# Designing an antibody against a Nif11 domain-containing protein

A methionine sits just past the last helix of the target, a bacterial Nif11 domain-containing protein, in a short tail of otherwise mostly polar residues. That tail and the neighboring helices form the site for an antibody Fv.

Target sequence: MSLNNARRFVEKMREDQSFRNKVLQTTGPKELSSLLNAENFVFNKRELVGAMAECMRQLELQMSNC

Starting design: VH: EVKLLESGPGLVAPSESLSITCTISGFSLTSNPVSWIRQPPGKGLEWLGVISFSGLKAFNSLFKSRLSITRDNSKSQVFLEMDSLQTDDTAMYYCAKVEINQGMDYWGQGTSVTVSS VL: EIVMTQSPKFMSTSIGDRVNITCKATQNIYKHVTWYQQKPGQSPQALIFLASKRFTGVPARFTGSGSGTDFTLTINNVKSEDLADYFCLQHHREPMTFGSGTKLEIK

Predicted starting complex, target first:
């Protein structure tokens, strides 16, 4: 569980259409949690919000898209 | 046509501060960030910091305690200030336009700053 | 901080040759690499963005490749006007960092 895991998840959601589709097709919190654990994307809500805020900062600085 | 032009003091005494003005045309400071980069003589490039279209700032941590970046949107100007200069701050100083996914796409010609007694 | 390790530091080549310049990142930066050319006495000029896309006006003999941590700028059919320093930039994460540069000399 870490902010770095949340960063990796946000980056993979941005860069990998197959992974993005797989996440969006899960049918509840249990299935989503299993998918994320299998990919070693273990983080809490605060860590996810933090990673998304960093992504929005990078967009405002026009460094990369997220 | 995108253009950036740096204007600085040329010579600065040790322990003094540096002020450089970047004047831009061909784009708006409310559309693109402007970044500052320096190049010591015969050396590589060092990213100093950036000011975003909304005024959000980011700095290279190596310089953060000594840097200030500000702007005047109505004059199309960005300002770099650096405190407590030493001789190893001697470099060419550039401003550059930032574009999403492209890094710095347009650069100014640079202004030379020499720190010497 | 993401370190960009660039090689070679110096290269001497002949007109018509093919040149490869590499940058390696200390962590995954996807394709967030921009390549620059700096001719003697000039400021940097952008060549390649997103690892492989040419900026407008850049000759087709300049190509870029790679993703993740390993990136290559290739100059095909080197010309005398290609005498310059070449740098990579990562802009994936703050601070933006440059490779140390490659000085290309033409015999």
């Amino acid at each position: 569980m870490s902010l770095n895991n949340a960063r990796r998840f946000v980056e993979k959601m941005r860069e990998d259409q197959s992974f993005r589709n797989k996440v969006l097709q899960t049918t509840g919190p249990k299935e989503l949690s299993s998918l994320l654990n299998a990919e070693n994307f273990v983080f809490n809500k605060r860590e996810l919000v933090g990673a998304m805020a960093e992504c929005m900062r990078q967009l405002e600085l026009q460094m990369s898209n997220c | 046509e995108v253009k950036l032009l740096e204007s600085g003091p040329g010579l600065v005494a040790p322990s003094e501060s540096l002020s450089i003005t970047c004047t831009i045309s061909g784009f708006s400071l409310t559309s693109n960030p402007v970044s500052w980069i320096r190049q010591p003589p015969g050396k590589g490039l060092e990213w100093l910091g950036v000011i975003s279209f909304s005024g959000l700032k980011a700095f290279n941590s190596l310089f953060k305690s000594r840097l200030s970046i500000t702007r005047d949107n109505s004059k199309s100007q960005v300002f770099l200030e650096m405190d407590s200069l030493q001789t190893d701050d001697t470099a060419m100083y550039y401003c550059a336009k930032v574009e999403i996914n492209q890094g710095m796409d347009y650069w100014g010609q640079g202004t030379s700053v020499t720190v010497s007694s | 901080e993401i370190v960009m390790t660039q090689s070679p530091k110096f290269m001497s080549t002949s007109i018509g040759d093919r040149v490869n310049i590499t940058c390696k990142a200390t962590q995954n930066i996807y394709k967030h690499v921009t390549w620059y050319q700096q001719k003697p006495g000039q400021s940097p000029q952008a060549l390649i963005f997103l690892a492989s896309k040419r900026f407008t006006g850049v000759p087709a003999r300049f190509t870029g490749s790679g993703s993740g941590t390993d990136f290559t700028l290739t100059i095909n059919n080197v010309k005398s006007e290609d005498l310059a320093d070449y740098f990579c930039l990562q802009h994936h994460r703050e601070p933006m960092t440059f490779g140390s540069g490659t000085k290309l000399e033409i015999k």

All structures here are models, and any gain, loss or preservation of binding is a computed verdict, not a measurement. Antibody residues carry H: or L: for the heavy or light chain and are numbered sequentially along each chain. Target residues have no prefix.

At the start, the heavy chain meets R57, E60 and L61 on the last helix and Q62, S64 and N65 in the tail. The light chain shares R57 and S64, packs on the methionine, M63, and reaches E11 and E15 on an earlier helix. Each variant is made from, and compared with, the best design so far, called the working design.

## H:P33L

What happens when leucine replaces this proline in CDR-H1? The calculation strongly disfavors the mutation. H:P33 packs against L61 and Q62, whereas the variant cannot be placed reliably on the target. Leucine is larger and frees the backbone from proline's ring, but without a dependable structure the cause stays unknown. The starting design is kept.

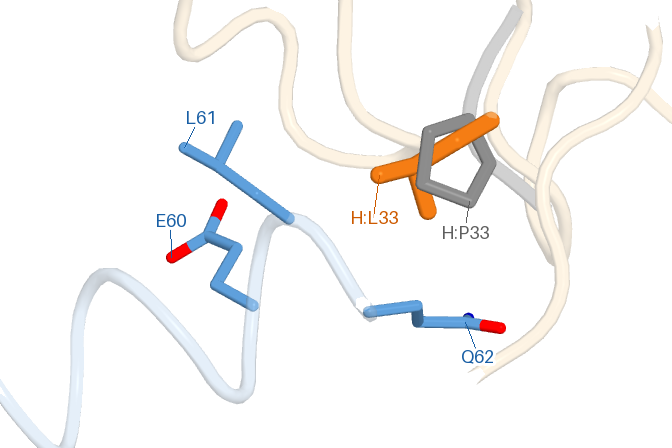
H:P33L near E60, L61 and Q62, with the variant laid onto the earlier design's pose, the old side chain gray, the new one orange and target residues blue. In every panel, a dashed line is a polar contact in that particular model; a bond that most other predictions lack is treated as absent in the text.

## L:H91T

How does threonine do in place of histidine in CDR-L3? By the model, this variant is less likely to bind. L:H91 hydrogen-bonds to the backbone of M63, and a shorter side chain may not reach that far. No trustworthy complex emerges to check the idea, and the histidine stays.

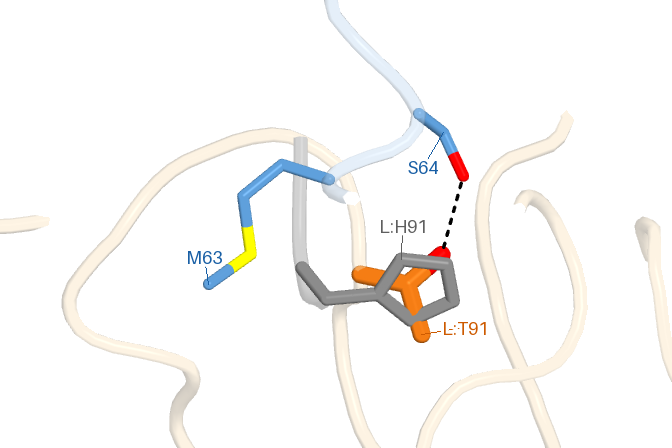
L:H91T beside M63 and S64.

## H:F53K and H:I100K

What if hydrophobic residues in CDR-H2 and CDR-H3 both become lysine? The pair is predicted to be helpful. H:F53 packs on E60, while H:K53 only grazes E60 and Q62. H:I100 packs on Q62 and S64, while H:K100 hydrogen-bonds to Q62 through its backbone.

The surroundings shift too. H:S31 and H:N32 lose their hydrogen bonds to Q62, and packing on L61 passes from H:P33 to H:S52. The backbone of H:S54 gains a bond to E60, and L:H91 now pairs backbone to backbone with S64. Flexible, charged side chains plausibly suit these polar partners, though neither mutation can be credited alone. Both enter the working design.

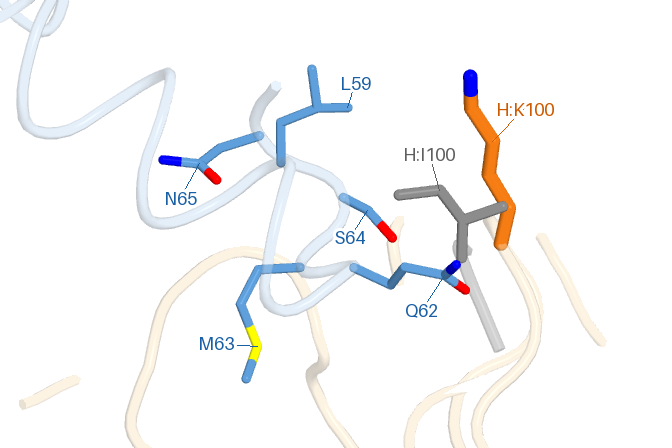
H:I100K with L59, Q62, M63, S64 and N65.

## L:E94L

What follows from trading a CDR-L3 glutamate for leucine? The mutation is predicted to be harmful. L:E94 forms a salt bridge with R57, hydrogen-bonds to Q58 through both side chain and backbone, and packs on Q58 and M63. The variant has no reliable modelled arrangement. Leucine could in principle pack on methionine, but it cannot offer the charge or side-chain hydrogen bonds, which probably matter more here. Glutamate is retained.

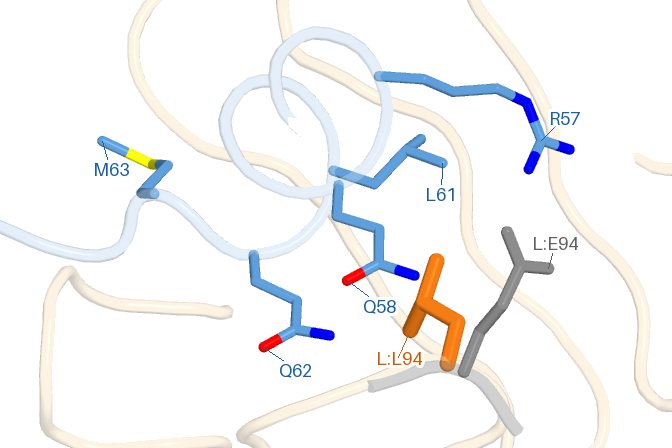
L:E94L among R57, Q58, L61, Q62 and M63.

## H:A58W

How does tryptophan compare with alanine at this CDR-H2 position? The change is predicted to be harmless, with no real advantage. Both residues pack on L61. In the variant, H:V50 also packs there, and H:K100 bonds to the backbones of M63 and C66. However, H:K57 loses its backbone bond to R57, and L:E94 loses its backbone bond and packing with Q58. Gains and losses seem to cancel, and alanine remains.

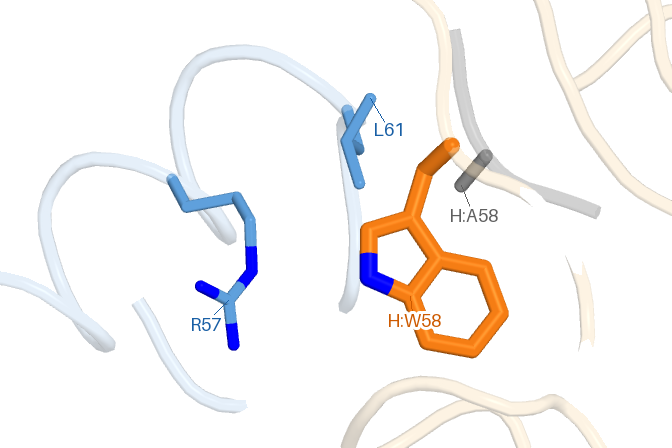
H:A58W next to R57 and L61.

## H:S31T

What does an extra methyl group do at this CDR-H1 serine? By the model, the variant is about as likely to bind as the working design. Serine and threonine each make only glancing contact with Q62, so a conservative swap at this edge has little to alter. It is not carried forward.

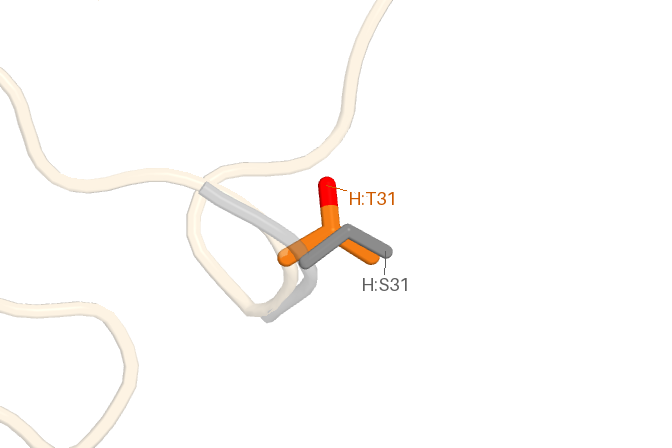
H:S31T, with no target residue close enough to be drawn.

## L:H91T with both lysines present

How does threonine fare at this position in the current working design? This time the calculation favors it. L:H91 now engages S64 through backbone and side-chain hydrogen bonds, and L:T91 keeps the same set. The gains come nearby: H:K100 packs on Q62 and bonds to the M63 backbone, and H:N101 bonds to S64.

A compact hydroxyl side chain may satisfy S64 while leaving CDR-H3 room to settle. Earlier, the histidine's partner was the M63 backbone, which could explain why the same mutation gives opposite results. L:T91 joins the working design.

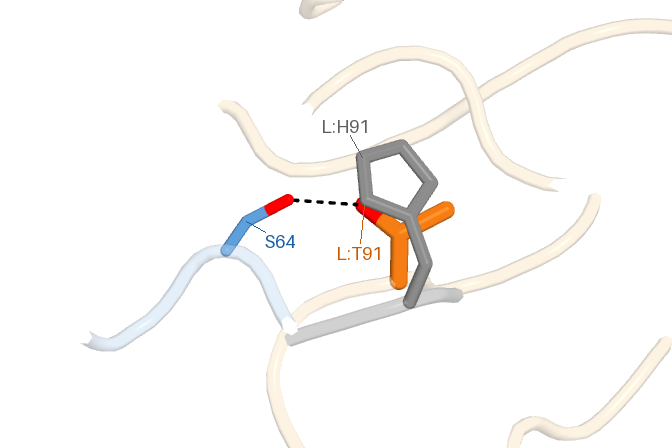
L:H91T beside S64.

## H:K100L and L:T91I

What comes of making both of these tail-facing residues hydrophobic? The model finds the variant much less likely to bind. H:K100 hydrogen-bonds to the backbones of M63 and C66, despite lying near the like-charged R14. H:L100 packs on Q62 and S64 and has a backbone bond to Q62, but cannot replace the lysine's amino group. L:I91 packs on S64 and keeps a backbone bond to it, while losing the hydroxyl bond and the backbone-to-backbone pairing.

Elsewhere, packing on L61 and Q62 grows on balance, but the bonds from H:K57 to R57 and H:N101 to S64 disappear. Packing appears to be a poor substitute for hydrogen bonds along this tail, although the two effects cannot be separated. Neither mutation is kept.

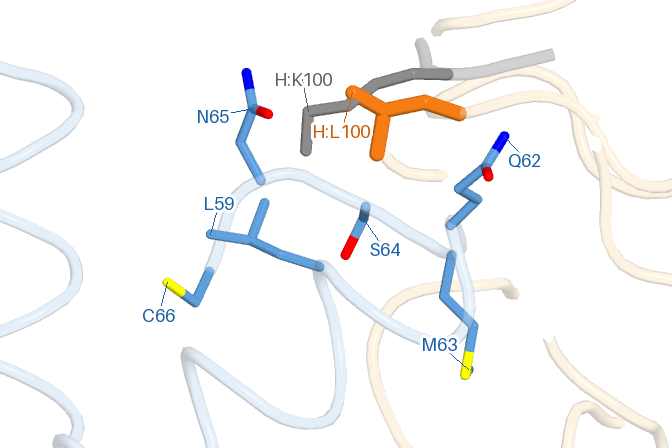
H:K100L with L59, Q62, M63, S64, N65 and C66.

## H:K53F and H:K100F

What if both introduced lysines become phenylalanine? The combination is predicted to be very harmful, and no dependable complex is found. H:K53 only brushes E60 and Q62, while H:K100 holds the tail's backbone. That makes the CDR-H3 change the likelier cause, though this variant alone cannot show it. Both lysines stay.

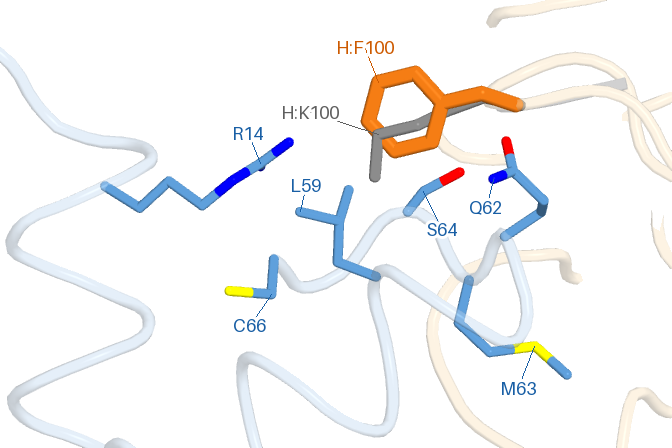
H:K100F near R14, L59, Q62, M63, S64 and C66.

## H:S31A and H:L56F

How does a smaller residue in CDR-H1 combine with a larger one in CDR-H2? The calculation disfavors the pair. H:A31 gives up serine's faint contact with Q62. H:F56 keeps leucine's packing on E60 and L61 and adds R57, but the backbone bonds from H:S54 to E60 and H:K57 to R57 are lost. The ring may nudge CDR-H2 out of position, although the alanine could contribute too. The working design is unchanged.

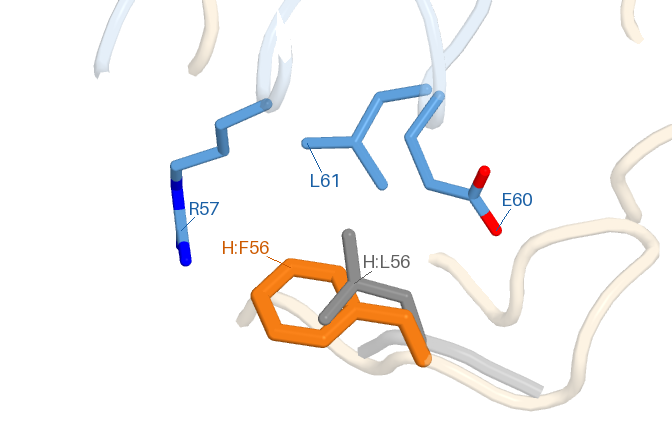
H:L56F against R57, E60 and L61.

## H:K100F

What does phenylalanine do in CDR-H3 by itself? Binding becomes far less likely, by the model. H:F100 packs broadly on R14, L59, Q62 and C66, keeps the backbone bond to Q62 and removes the positive charge near R14. Yet it cannot bond to the M63 and C66 backbones.

This mutation is therefore enough to cause a large predicted loss without H:K53F. Together with the leucine variant, it suggests that lysine's hydrogen bonds outweigh both extra packing and any repulsion from R14. H:K100 remains.

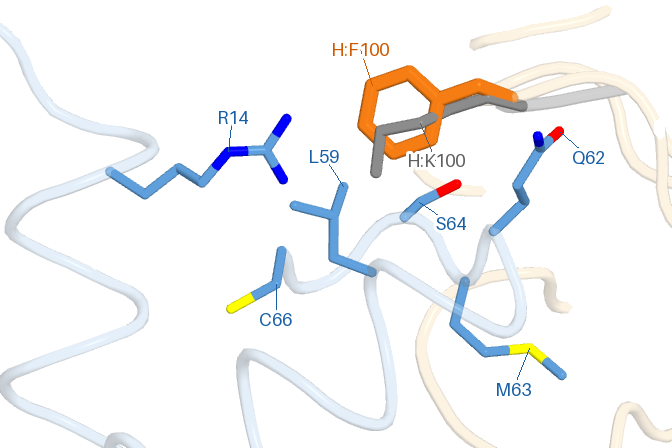
H:K100F among R14, L59, Q62, M63, S64 and C66.

## H:N101D and L:H32F

What results from aspartate in CDR-H3 together with phenylalanine in CDR-L1? The variant is heavily disfavored by the calculation and has no reliable placement. In the working design, H:N101 hydrogen-bonds to S64, and L:H32 bonds to E15 while packing on S64. Phenylalanine cannot make that bond, and aspartate swaps a hydrogen-bond donor for a negative charge. Either could be responsible, and both are dropped.

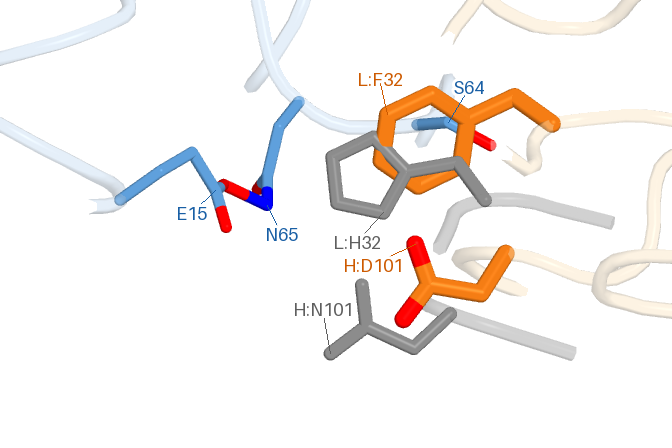
L:H32F and H:N101D with E15, S64 and N65.

## H:S54P and L:Y30V

How does the design respond to proline in CDR-H2 and valine in CDR-L1? These mutations are predicted to do considerable harm. H:S54 bonds to E60 through its side chain and backbone. Proline has neither a hydroxyl nor a backbone NH and merely packs there, and H:S52 loses its hold on E60 too. L:Y30 packs on E11 and E15, whereas the shorter valine makes no lasting contact, and L:H92 loses its bond to E11. Separate parts of the interface loosen at once, so the blame cannot be divided. Neither change is adopted.

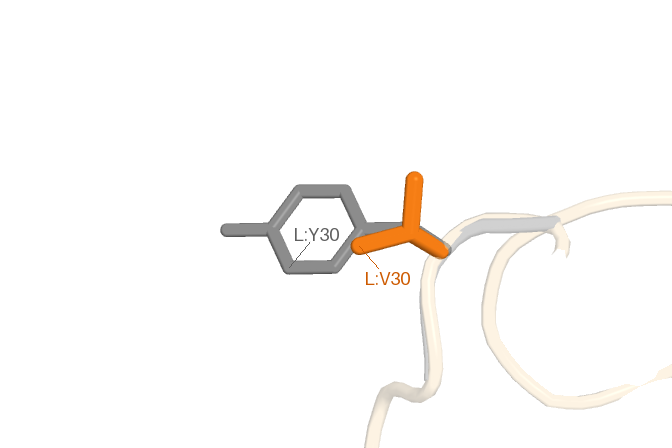
L:Y30V, with the old binder laid onto the new pose and no target residue close enough to be drawn.

## H:P33L with the lysines and L:T91 present

What does leucine do in CDR-H1 in this background? The variant is more likely to bind, by the model. H:P33 now packs only on Q62, and H:L33 reaches L61 as well. The backbone bond from H:K100 to Q62 and the packing of L:E94 on L61 are lost.

In the starting design, proline already touched L61 and this mutation was strongly disfavored. The intervening changes may have opened a space that leucine can fill against a hydrophobic partner. H:L33 becomes part of the working design.

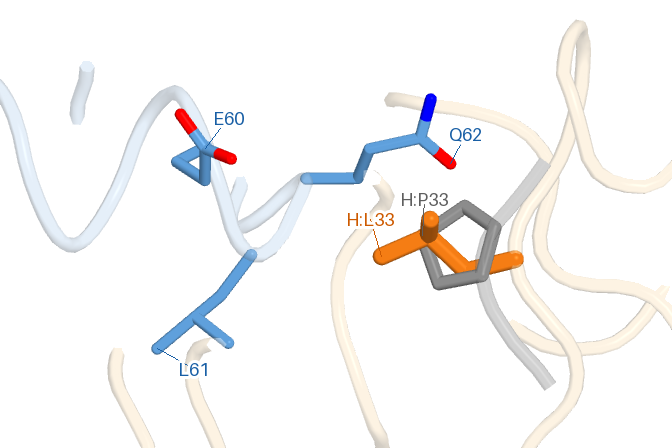
H:P33L against E60, L61 and Q62.

## H:L56I

What changes when this CDR-H2 leucine becomes its isomer? The calculation neither favors nor disfavors the swap. H:L56 packs on E60, while H:I56 also reaches R57 and L61. L:E94 regains its packing on L61, but H:S54 loses its backbone bond to E60. The wider contact seems only to offset that loss, and leucine stays.

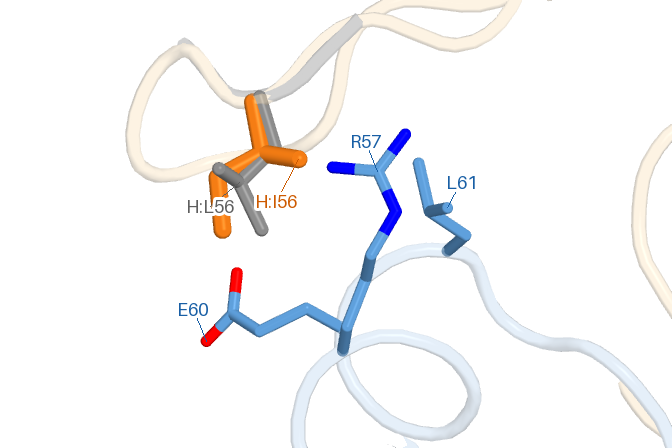
H:L56I next to R57, E60 and L61.

## L:T91M

How does methionine compare with threonine opposite S64? It is predicted to be very harmful. L:M91 packs on S64 and keeps the backbone-to-backbone pairing, but loses threonine's other hydrogen bonds there. Neighboring L:H92 also loses its backbone pairing with S64. As the isoleucine variant hinted, this position seems to need a polar group. Threonine is kept.

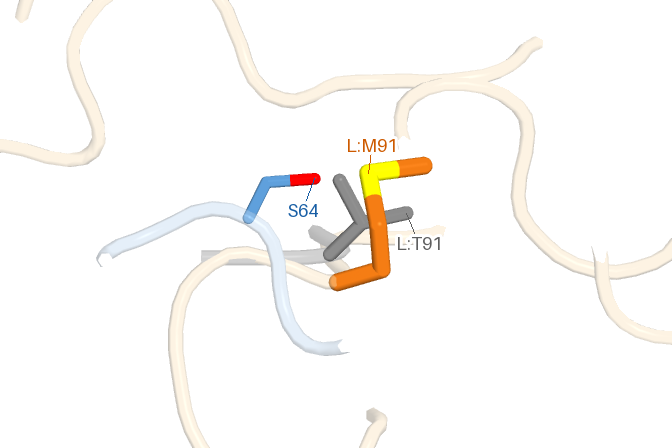
L:T91M beside S64.

## The resulting design

The best design overall carries H:P33L, H:F53K, H:I100K and L:H91T. By the model it is far more likely to bind than the starting design, though confidence in its interface is only moderate.

Final design: VH: EVKLLESGPGLVAPSESLSITCTISGFSLTSNLVSWIRQPPGKGLEWLGVISKSGLKAFNSLFKSRLSITRDNSKSQVFLEMDSLQTDDTAMYYCAKVEKNQGMDYWGQGTSVTVSS VL: EIVMTQSPKFMSTSIGDRVNITCKATQNIYKHVTWYQQKPGQSPQALIFLASKRFTGVPARFTGSGSGTDFTLTINNVKSEDLADYFCLQTHREPMTFGSGTKLEIK

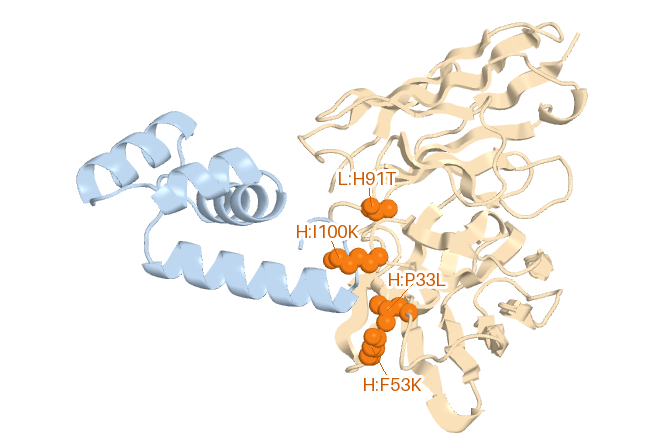
The whole final complex, with the target pale blue, the binder pale orange and side chains that differ from the start as orange spheres.

## What this target wants

The predictions favor hydrogen bonding along the tail. Lysine at H:100 reaches the M63 and C66 backbones, while a small hydroxyl side chain at L:91 holds S64, supported by H:N101 and the backbone of L:H92. Hydrophobic replacements at H:100 and L:91 are disfavored, even when they add packing.

On the helices, the calculation favors glutamate at L:94 for R57 and Q58. The modelled interface also uses H:S52 and H:S54 at E60, L:H92 and L:R93 at E11, and L:Y30 and L:H32 at E15, though none of these is tested alone. Stripping polar groups from these contacts is best avoided.

Hydrophobic side chains fit where the target is itself hydrophobic: H:L33 and H:A58 on L61, and H:W47 and L:M96 on M63. Extra bulk at H:56 or H:58 brings no predicted gain. Finally, H:L33 and L:T91 are favored only once other mutations are in place, so a rejected mutation can deserve another look after its neighbors' contacts shift.